The starting design is an antibody Fv modelled against cytochrome-b5 reductase from a flowering plant (Pentapetalae), possibly a single domain of the enzyme.

Target sequence: NVPNTPCVFLGCLDPEKFKDFKLVKRTQLSHNVAKFKFALPTPTSVLGLPIGQHISCRGKDSLNEDVVKPYTPTTLDSDVGYFELVIKMYPQGRMSQHFQVMCEGDYLAVKGPK

Starting design: VH: QVQLVQSGAEVKKPGSSVKVSCKASGGTSSSFQISWVRQAPGQGLEWMGWILSYNNKTNYAQKFQGRVIITADESSNTAYMELNSLKSEDTAVYYCAKRSEIYSDDDSGSPVYVLGIWGQGTMVTVSS VL: DIVLTQTPLSLPVSLGDQASISCRSSQSRLNSKANDNLHWYLQKPGQSPKLLIYKVSNRASGVPDRFSGSGSGTDFTLKISRVEAEDLGVYFCSQGFLLTPSTFGAGTKLELK

Residues are numbered sequentially along each chain, and those labelled heavy or light belong to the binder. All structures and effects on binding described here come from computer prediction, not from laboratory measurement.

Heavy CDR-H1 hydrogen-bonds to target Glu104, while CDR-H2 reaches target Arg26 and the helix carrying Gln100 and Val101. CDR-H3 meets target Asp20, Lys60, Val101, Asp106 and Tyr107. The light chain rests against target Ser62, Asn64, Gln97 and Val101.

## Round 1: heavy E101Q + Y103W

In CDR-H3, heavy Glu101 lies against target Asp106 and Tyr107, bonding to the Tyr107 backbone. Heavy Tyr103 contacts target Tyr107 and hydrogen-bonds to Asp20. Introduced into the starting design, the pair produces a predicted gain in binding and becomes the baseline.

Both new residues keep these contacts, although heavy Ser29 and Ser30 lose hydrogen bonds to target Glu104. Glutamine removes a negative charge beside target Asp106, a plausible benefit, but neither substitution is tested alone.

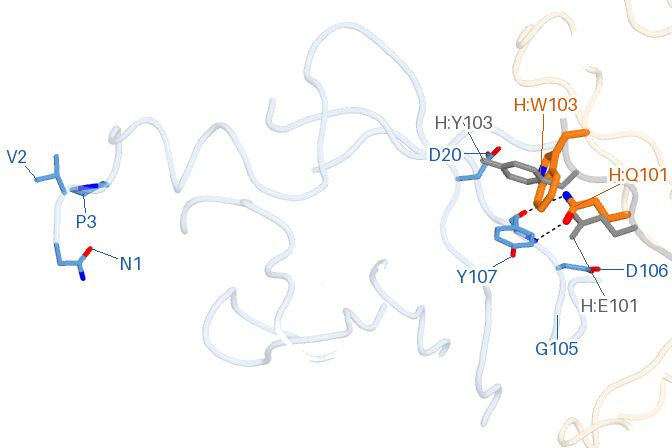
Heavy E101Q + Y103W near target Asp20, Asp106 and Tyr107, with old side chains gray, new ones orange and target residues blue. Only one of the repeated predictions is pictured each time, with dashes for its possible hydrogen bonds; a bond that most other predictions lack is treated as absent in the text.

## Round 2: heavy Y54N + R99N

Heavy Tyr54 in CDR-H2 lies against target Arg26 and Gln100, hydrogen-bonding to both. Heavy Arg99 in CDR-H3 forms a salt bridge with target Asp106 and bonds to the Val101 backbone. With both asparagines included, the binder is expected to fall far below the baseline, which stands.

The complex cannot be placed reliably, so the new contacts are unknown. Asparagine probably lacks the reach to replace either the ring or the charged arginine.

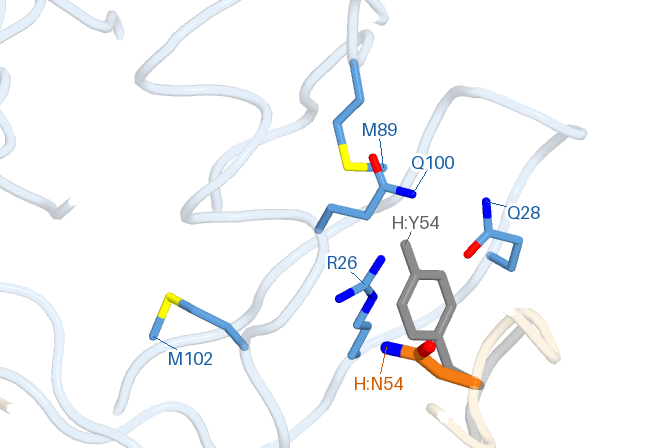
Heavy Y54N with target Arg26, Gln100 and Met102.

## Round 3: light N37K + F97Y

Light Asn37 in CDR-L1 grazes target Asn64, and light Phe97 in CDR-L3 rests against it. Bearing both substitutions, the binder is predicted to bind less strongly, and the pair is dropped.

Light Lys37 contacts target Asn64 and bonds to the Leu63 backbone, and light Asp36 gains a salt bridge with target Lys60. However, light Tyr97 holds no stable contact, and heavy Lys57 loses its bond to target Gln100. These losses may outweigh the additions.

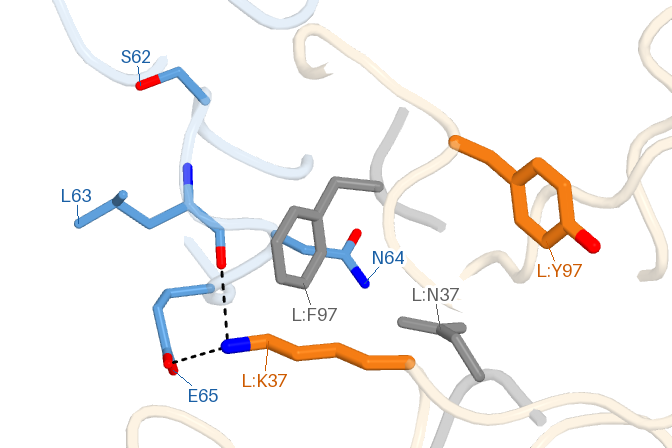
Light N37K + F97Y beside target Leu63 and Asn64.

## Round 4: heavy R99V

This substitution replaces only the arginine that links to target Asp106 and the Val101 backbone. The modelled complex suggests that it loosens binding, so the baseline is unchanged.

Heavy Val99 makes no lasting contact, and the contacts of heavy Ser110 with target Lys60 and light Leu99 with target Ser62 also disappear. The site appears to need a long, positive side chain, consistent with round 2.

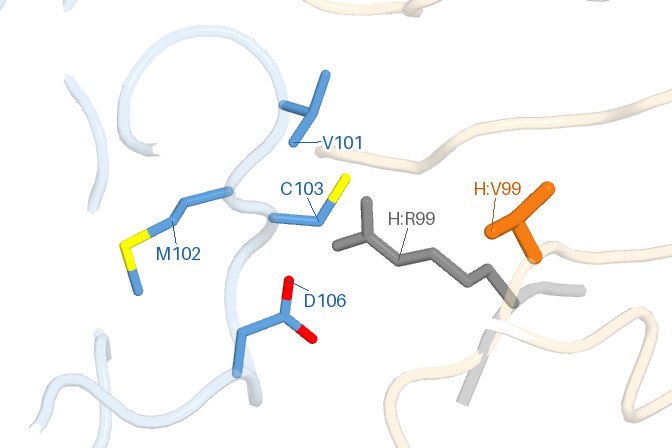
Heavy R99V with target Val101 and Asp106.

## Round 5: heavy S31A

Heavy Ser31 in CDR-H1 touches target Cys103 and hydrogen-bonds to the Glu104 backbone. With alanine in place, predicted binding is weaker than for the baseline, and serine stays.

Heavy Ala31 rests against target Glu104 without bonding to it. The missing hydroxyl is the likely cause.

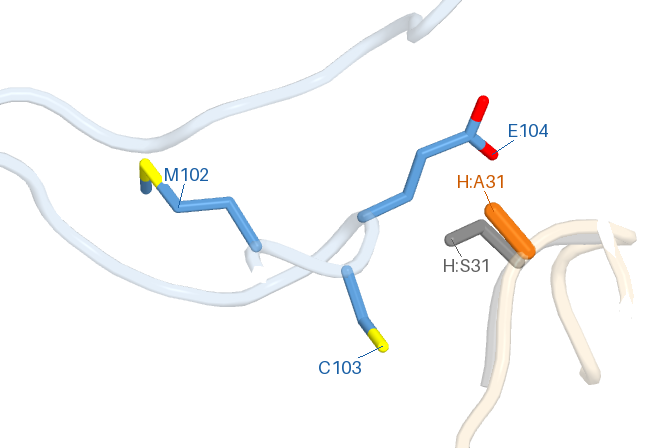
Heavy S31A beside target Cys103 and Glu104.

## Round 6: heavy Q33M

Heavy Gln33 in CDR-H1 makes only marginal contact with target Cys103. Introduced into the baseline, methionine produces no net change in predicted binding and is not adopted.

Its contact is equally faint, so the extra hydrophobicity apparently finds little to bury. Hydrogen bonds from heavy Lys57 and Ser110 lapse without evident cost.

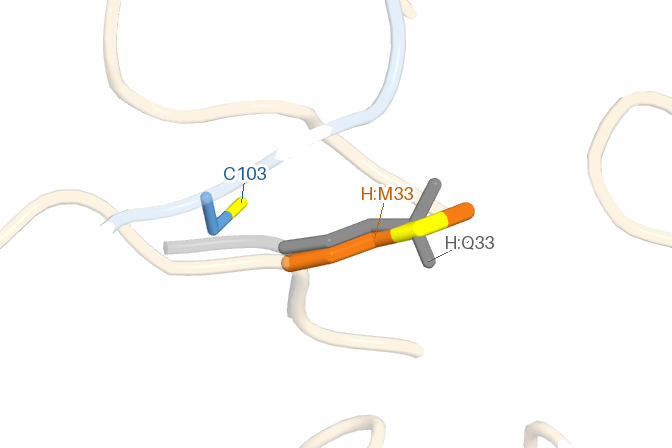
Heavy Q33M near target Cys103.

## Round 7: heavy S30W + Y113S

Heavy Ser30 in CDR-H1 brushes target Glu104, and heavy Tyr113 in CDR-H3 brushes target His98. With these substitutions included, the binder is expected to track the baseline closely, and neither is kept.

Neither new residue settles against the target. Heavy Lys57 and Ser110 again lose hydrogen bonds, while heavy Lys57 and Pro111 gain packing against target Gln100 and Tyr107, respectively. Tolerance of such large size changes suggests that both substituted positions are peripheral here.

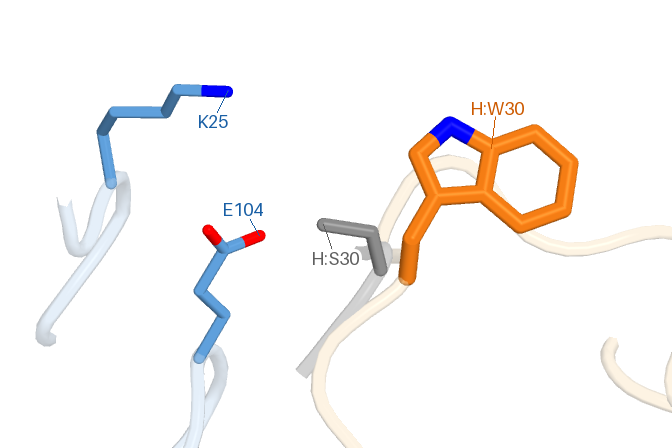
Heavy S30W near target Lys25 and Glu104.

## Round 8: light L98R

Light Leu98 in CDR-L3 makes a hydrophobic contact with target Val101. Bearing arginine there, the binder has lower predicted affinity, so leucine remains.

Light Arg98 still touches target Val101, extends to Asp61 and Ser62, and bonds to the backbones of Lys60, Asp61 and Gln97. The richer contacts do not explain the loss. One possibility is that they fail to repay the cost of stripping water from a charged group.

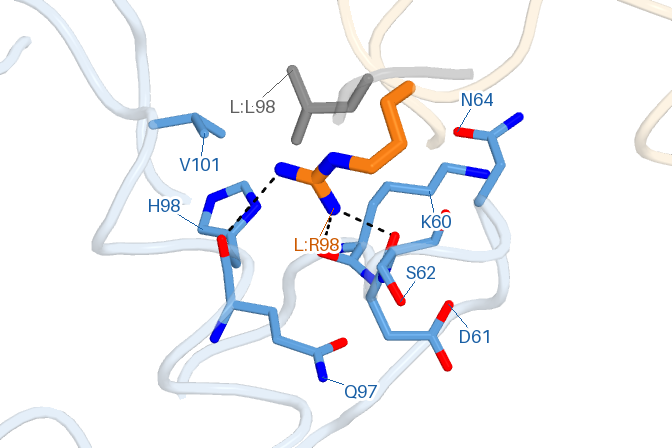
Light L98R among target Lys60, Asp61, Ser62, Gln97 and Val101.

## Round 9: heavy F32Y + W103R

Heavy Phe32 in CDR-H1 skims target Cys103. Heavy Trp103 lies against target Asp20 and Tyr107, hydrogen-bonding to the aspartate. The modelled complex suggests that the pair tightens binding, and it enters the baseline.

Heavy Arg103 keeps the packing and forms a salt bridge with target Asp20. Heavy Tyr32 remains marginal, although neighbouring Ser30 and Ser31 gain bonds to target Glu104. Charge pairing is an attractive explanation, but the tyrosine may contribute indirectly.

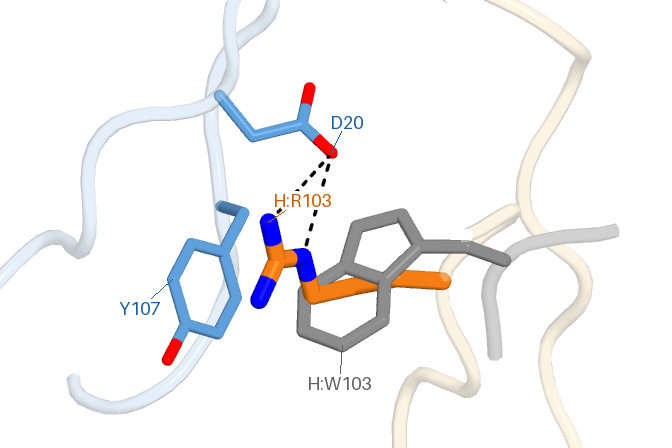
Heavy W103R with target Asp20 and Tyr107.

## Round 10: heavy P111H

Heavy Pro111 in CDR-H3 has no consistent target contact. With histidine in place, predicted binding is stronger than for the baseline, and the substitution is carried forward.

Heavy His111 hydrogen-bonds to target Asp20. Heavy Asp107 gains a backbone-to-backbone bond with target Phe18, while heavy Ser31 loses one with target Glu104. Histidine supplies a donor that proline lacks, and removing proline may also let the loop settle closer.

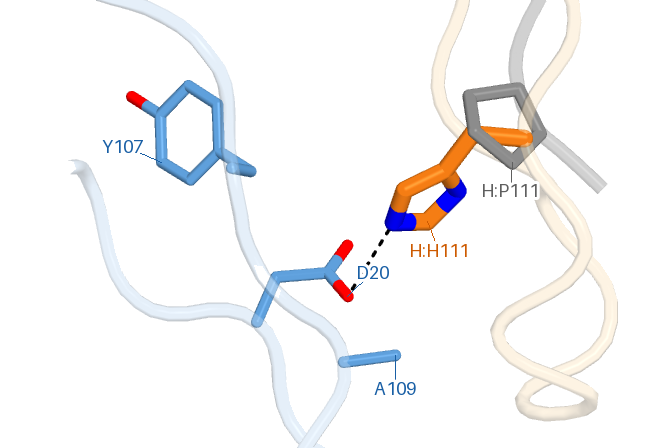
Heavy P111H near target Asp20, Tyr107 and Ala109.

## Round 11: heavy H111P + light L98I

Heavy His111 bonds to target Asp20, and light Leu98 now contacts target His98 as well as Val101. Introduced into the baseline, the pair produces a large predicted loss in binding and is discarded.

The bonds to target Asp20 from heavy 111 and to Phe18 from heavy Asp107 vanish, although heavy Gly109 gains one to target Arg58. Light Ile98 retains only target Val101. Undoing round 10 probably explains part of the loss, and isoleucine's different branching may add to it.

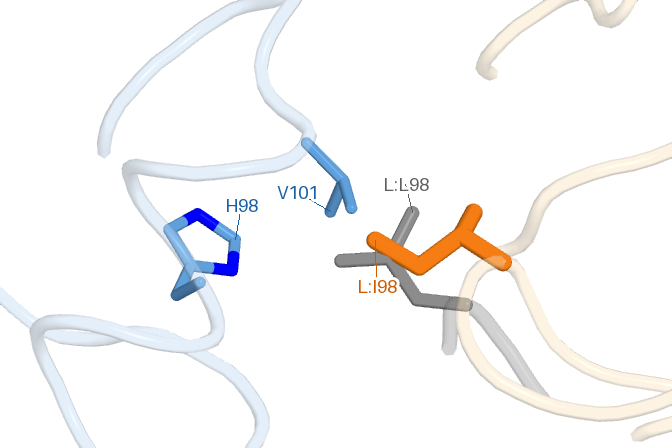
Light L98I beside target His98 and Val101.

## Round 12: light N31R + L99R

Light Asn31 in CDR-L1 hydrogen-bonds to target Glu65. Light Leu99 in CDR-L3 nestles among target Asp61, Ser62, Gln97 and Val101. With both arginines included, the binder is expected to underperform the baseline, which is retained.

Light Arg31 forms a salt bridge with target Glu65, but light Arg99 loses target Asp61 and Ser62. CDR-H3 also loses bonds to target Phe18, Arg58 and Lys60. A poorer fit may outweigh the salt bridge, although the two effects cannot be separated.

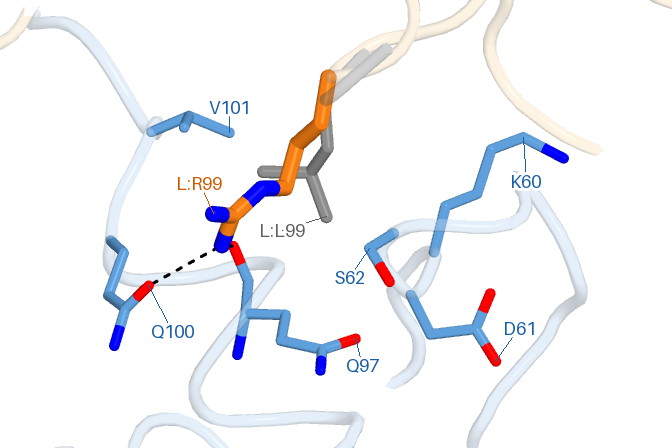
Light L99R near target Asp61, Ser62, Gln97 and Val101.

## Round 13: heavy S31T

Heavy Ser31 contacts target Cys103 and Glu104, bonding to the latter's backbone. Bearing threonine, the binder has essentially unchanged predicted affinity, and the baseline keeps serine.

Heavy Thr31 preserves the hydrogen bond while giving up target Cys103. Together with round 5, this points to the hydroxyl as the useful feature.

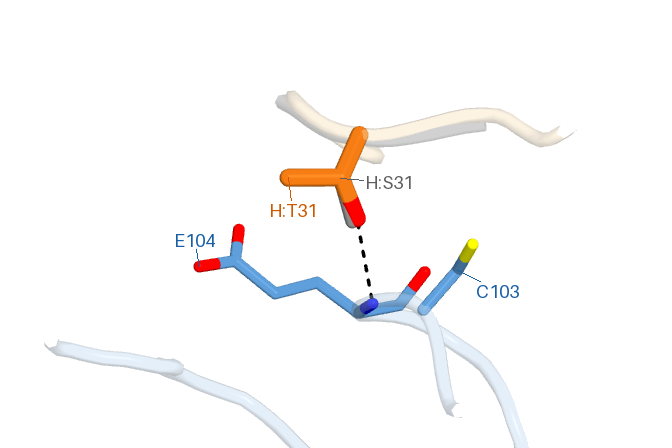
Heavy S31T beside target Cys103 and Glu104.

## Round 14: heavy S108N + S110I

In CDR-H3, the heavy Ser108 backbone bonds to target Arg58, and heavy Ser110 bonds to target Lys60 and Asp66. The modelled complex suggests that the pair leaves binding about the same, and it is not adopted.

Heavy Asn108 keeps target Arg58 and bonds to the Phe18 backbone, which heavy Asp107 releases. Heavy Ile110 trades serine's bonds for packing against target Arg58, and heavy His111 gains packing against target Asp20, Tyr107 and Ala109. These exchanges appear to balance.

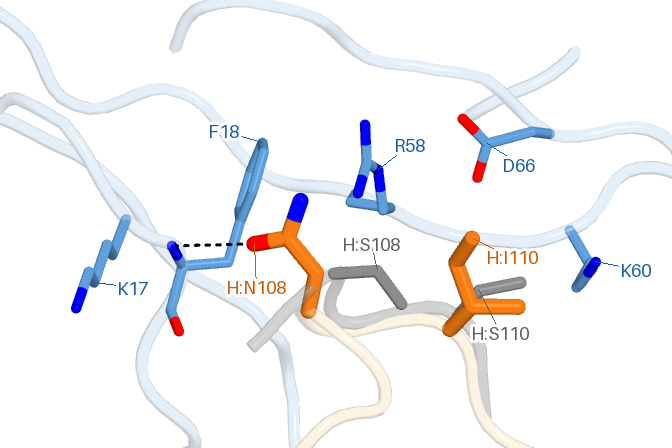
Heavy S108N + S110I with target Phe18, Arg58, Lys60 and Asp66.

## Round 15: heavy S108N

Here heavy Ser108, whose backbone bonds to target Arg58, is replaced alone. With asparagine in place, predicted binding is weaker than for the baseline, so serine stays.

The Arg58 bond persists and heavy Gly109 adds another. Heavy Asp107 again releases target Phe18, but this time heavy Asn108 does not take over, which may explain the loss. By inference, S110I compensates for the asparagine in round 14.

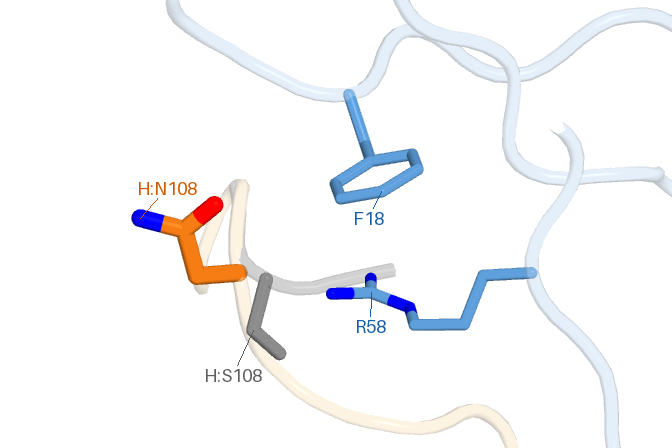
Heavy S108N near target Phe18 and Arg58.

## The resulting design

The best design is the baseline from round 10, carrying heavy F32Y + E101Q + Y103R + P111H. Its predicted binding is far stronger than that of the start, and its interface is modelled with confidence.

Final design: VH: QVQLVQSGAEVKKPGSSVKVSCKASGGTSSSYQISWVRQAPGQGLEWMGWILSYNNKTNYAQKFQGRVIITADESSNTAYMELNSLKSEDTAVYYCAKRSQIRSDDDSGSHVYVLGIWGQGTMVTVSS VL: DIVLTQTPLSLPVSLGDQASISCRSSQSRLNSKANDNLHWYLQKPGQSPKLLIYKVSNRASGVPDRFSGSGSGTDFTLKISRVEAEDLGVYFCSQGFLLTPSTFGAGTKLELK

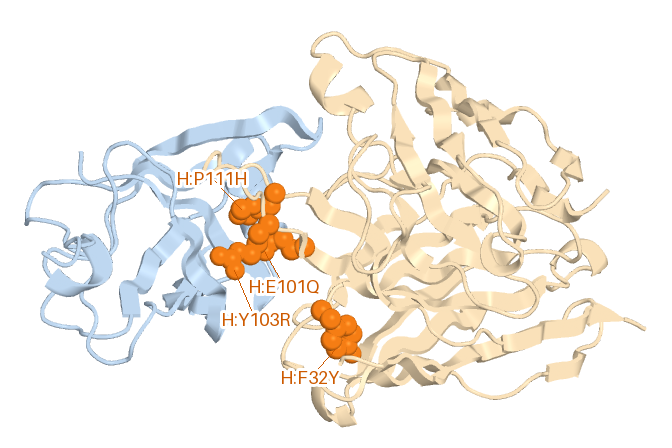
The whole final complex, with the target pale blue, the binder pale orange and side chains that differ from the start as orange spheres.

## What the target favors

The predictions favor positive or neutral hydrogen-bond donors facing the target's acidic strand residues. Heavy Arg99 and Gln101 meet target Asp106 and Tyr107, while heavy Arg103 and His111 engage target Asp20. Single substitutions support Arg99 and His111 directly, whereas the evidence for Gln101 and Arg103 comes from pairs.

They also favor a small hydroxyl side chain at heavy 31 for the target Glu104 backbone, and leucines at light 98 and 99 against target Val101. Heavy Tyr54 at target Arg26 and light Phe97 at target Asn64 appear worth keeping, though each is changed only alongside another residue. Heavy 30, 33 and 113 seem more tolerant.

The predictions disfavor shortening heavy Arg99, proline at heavy 111, arginine in place of the CDR-L3 leucines, and loop changes that give up the target Phe18 backbone bond without replacing it. Extra hydrogen bonds or salt bridges do not by themselves ensure stronger predicted binding.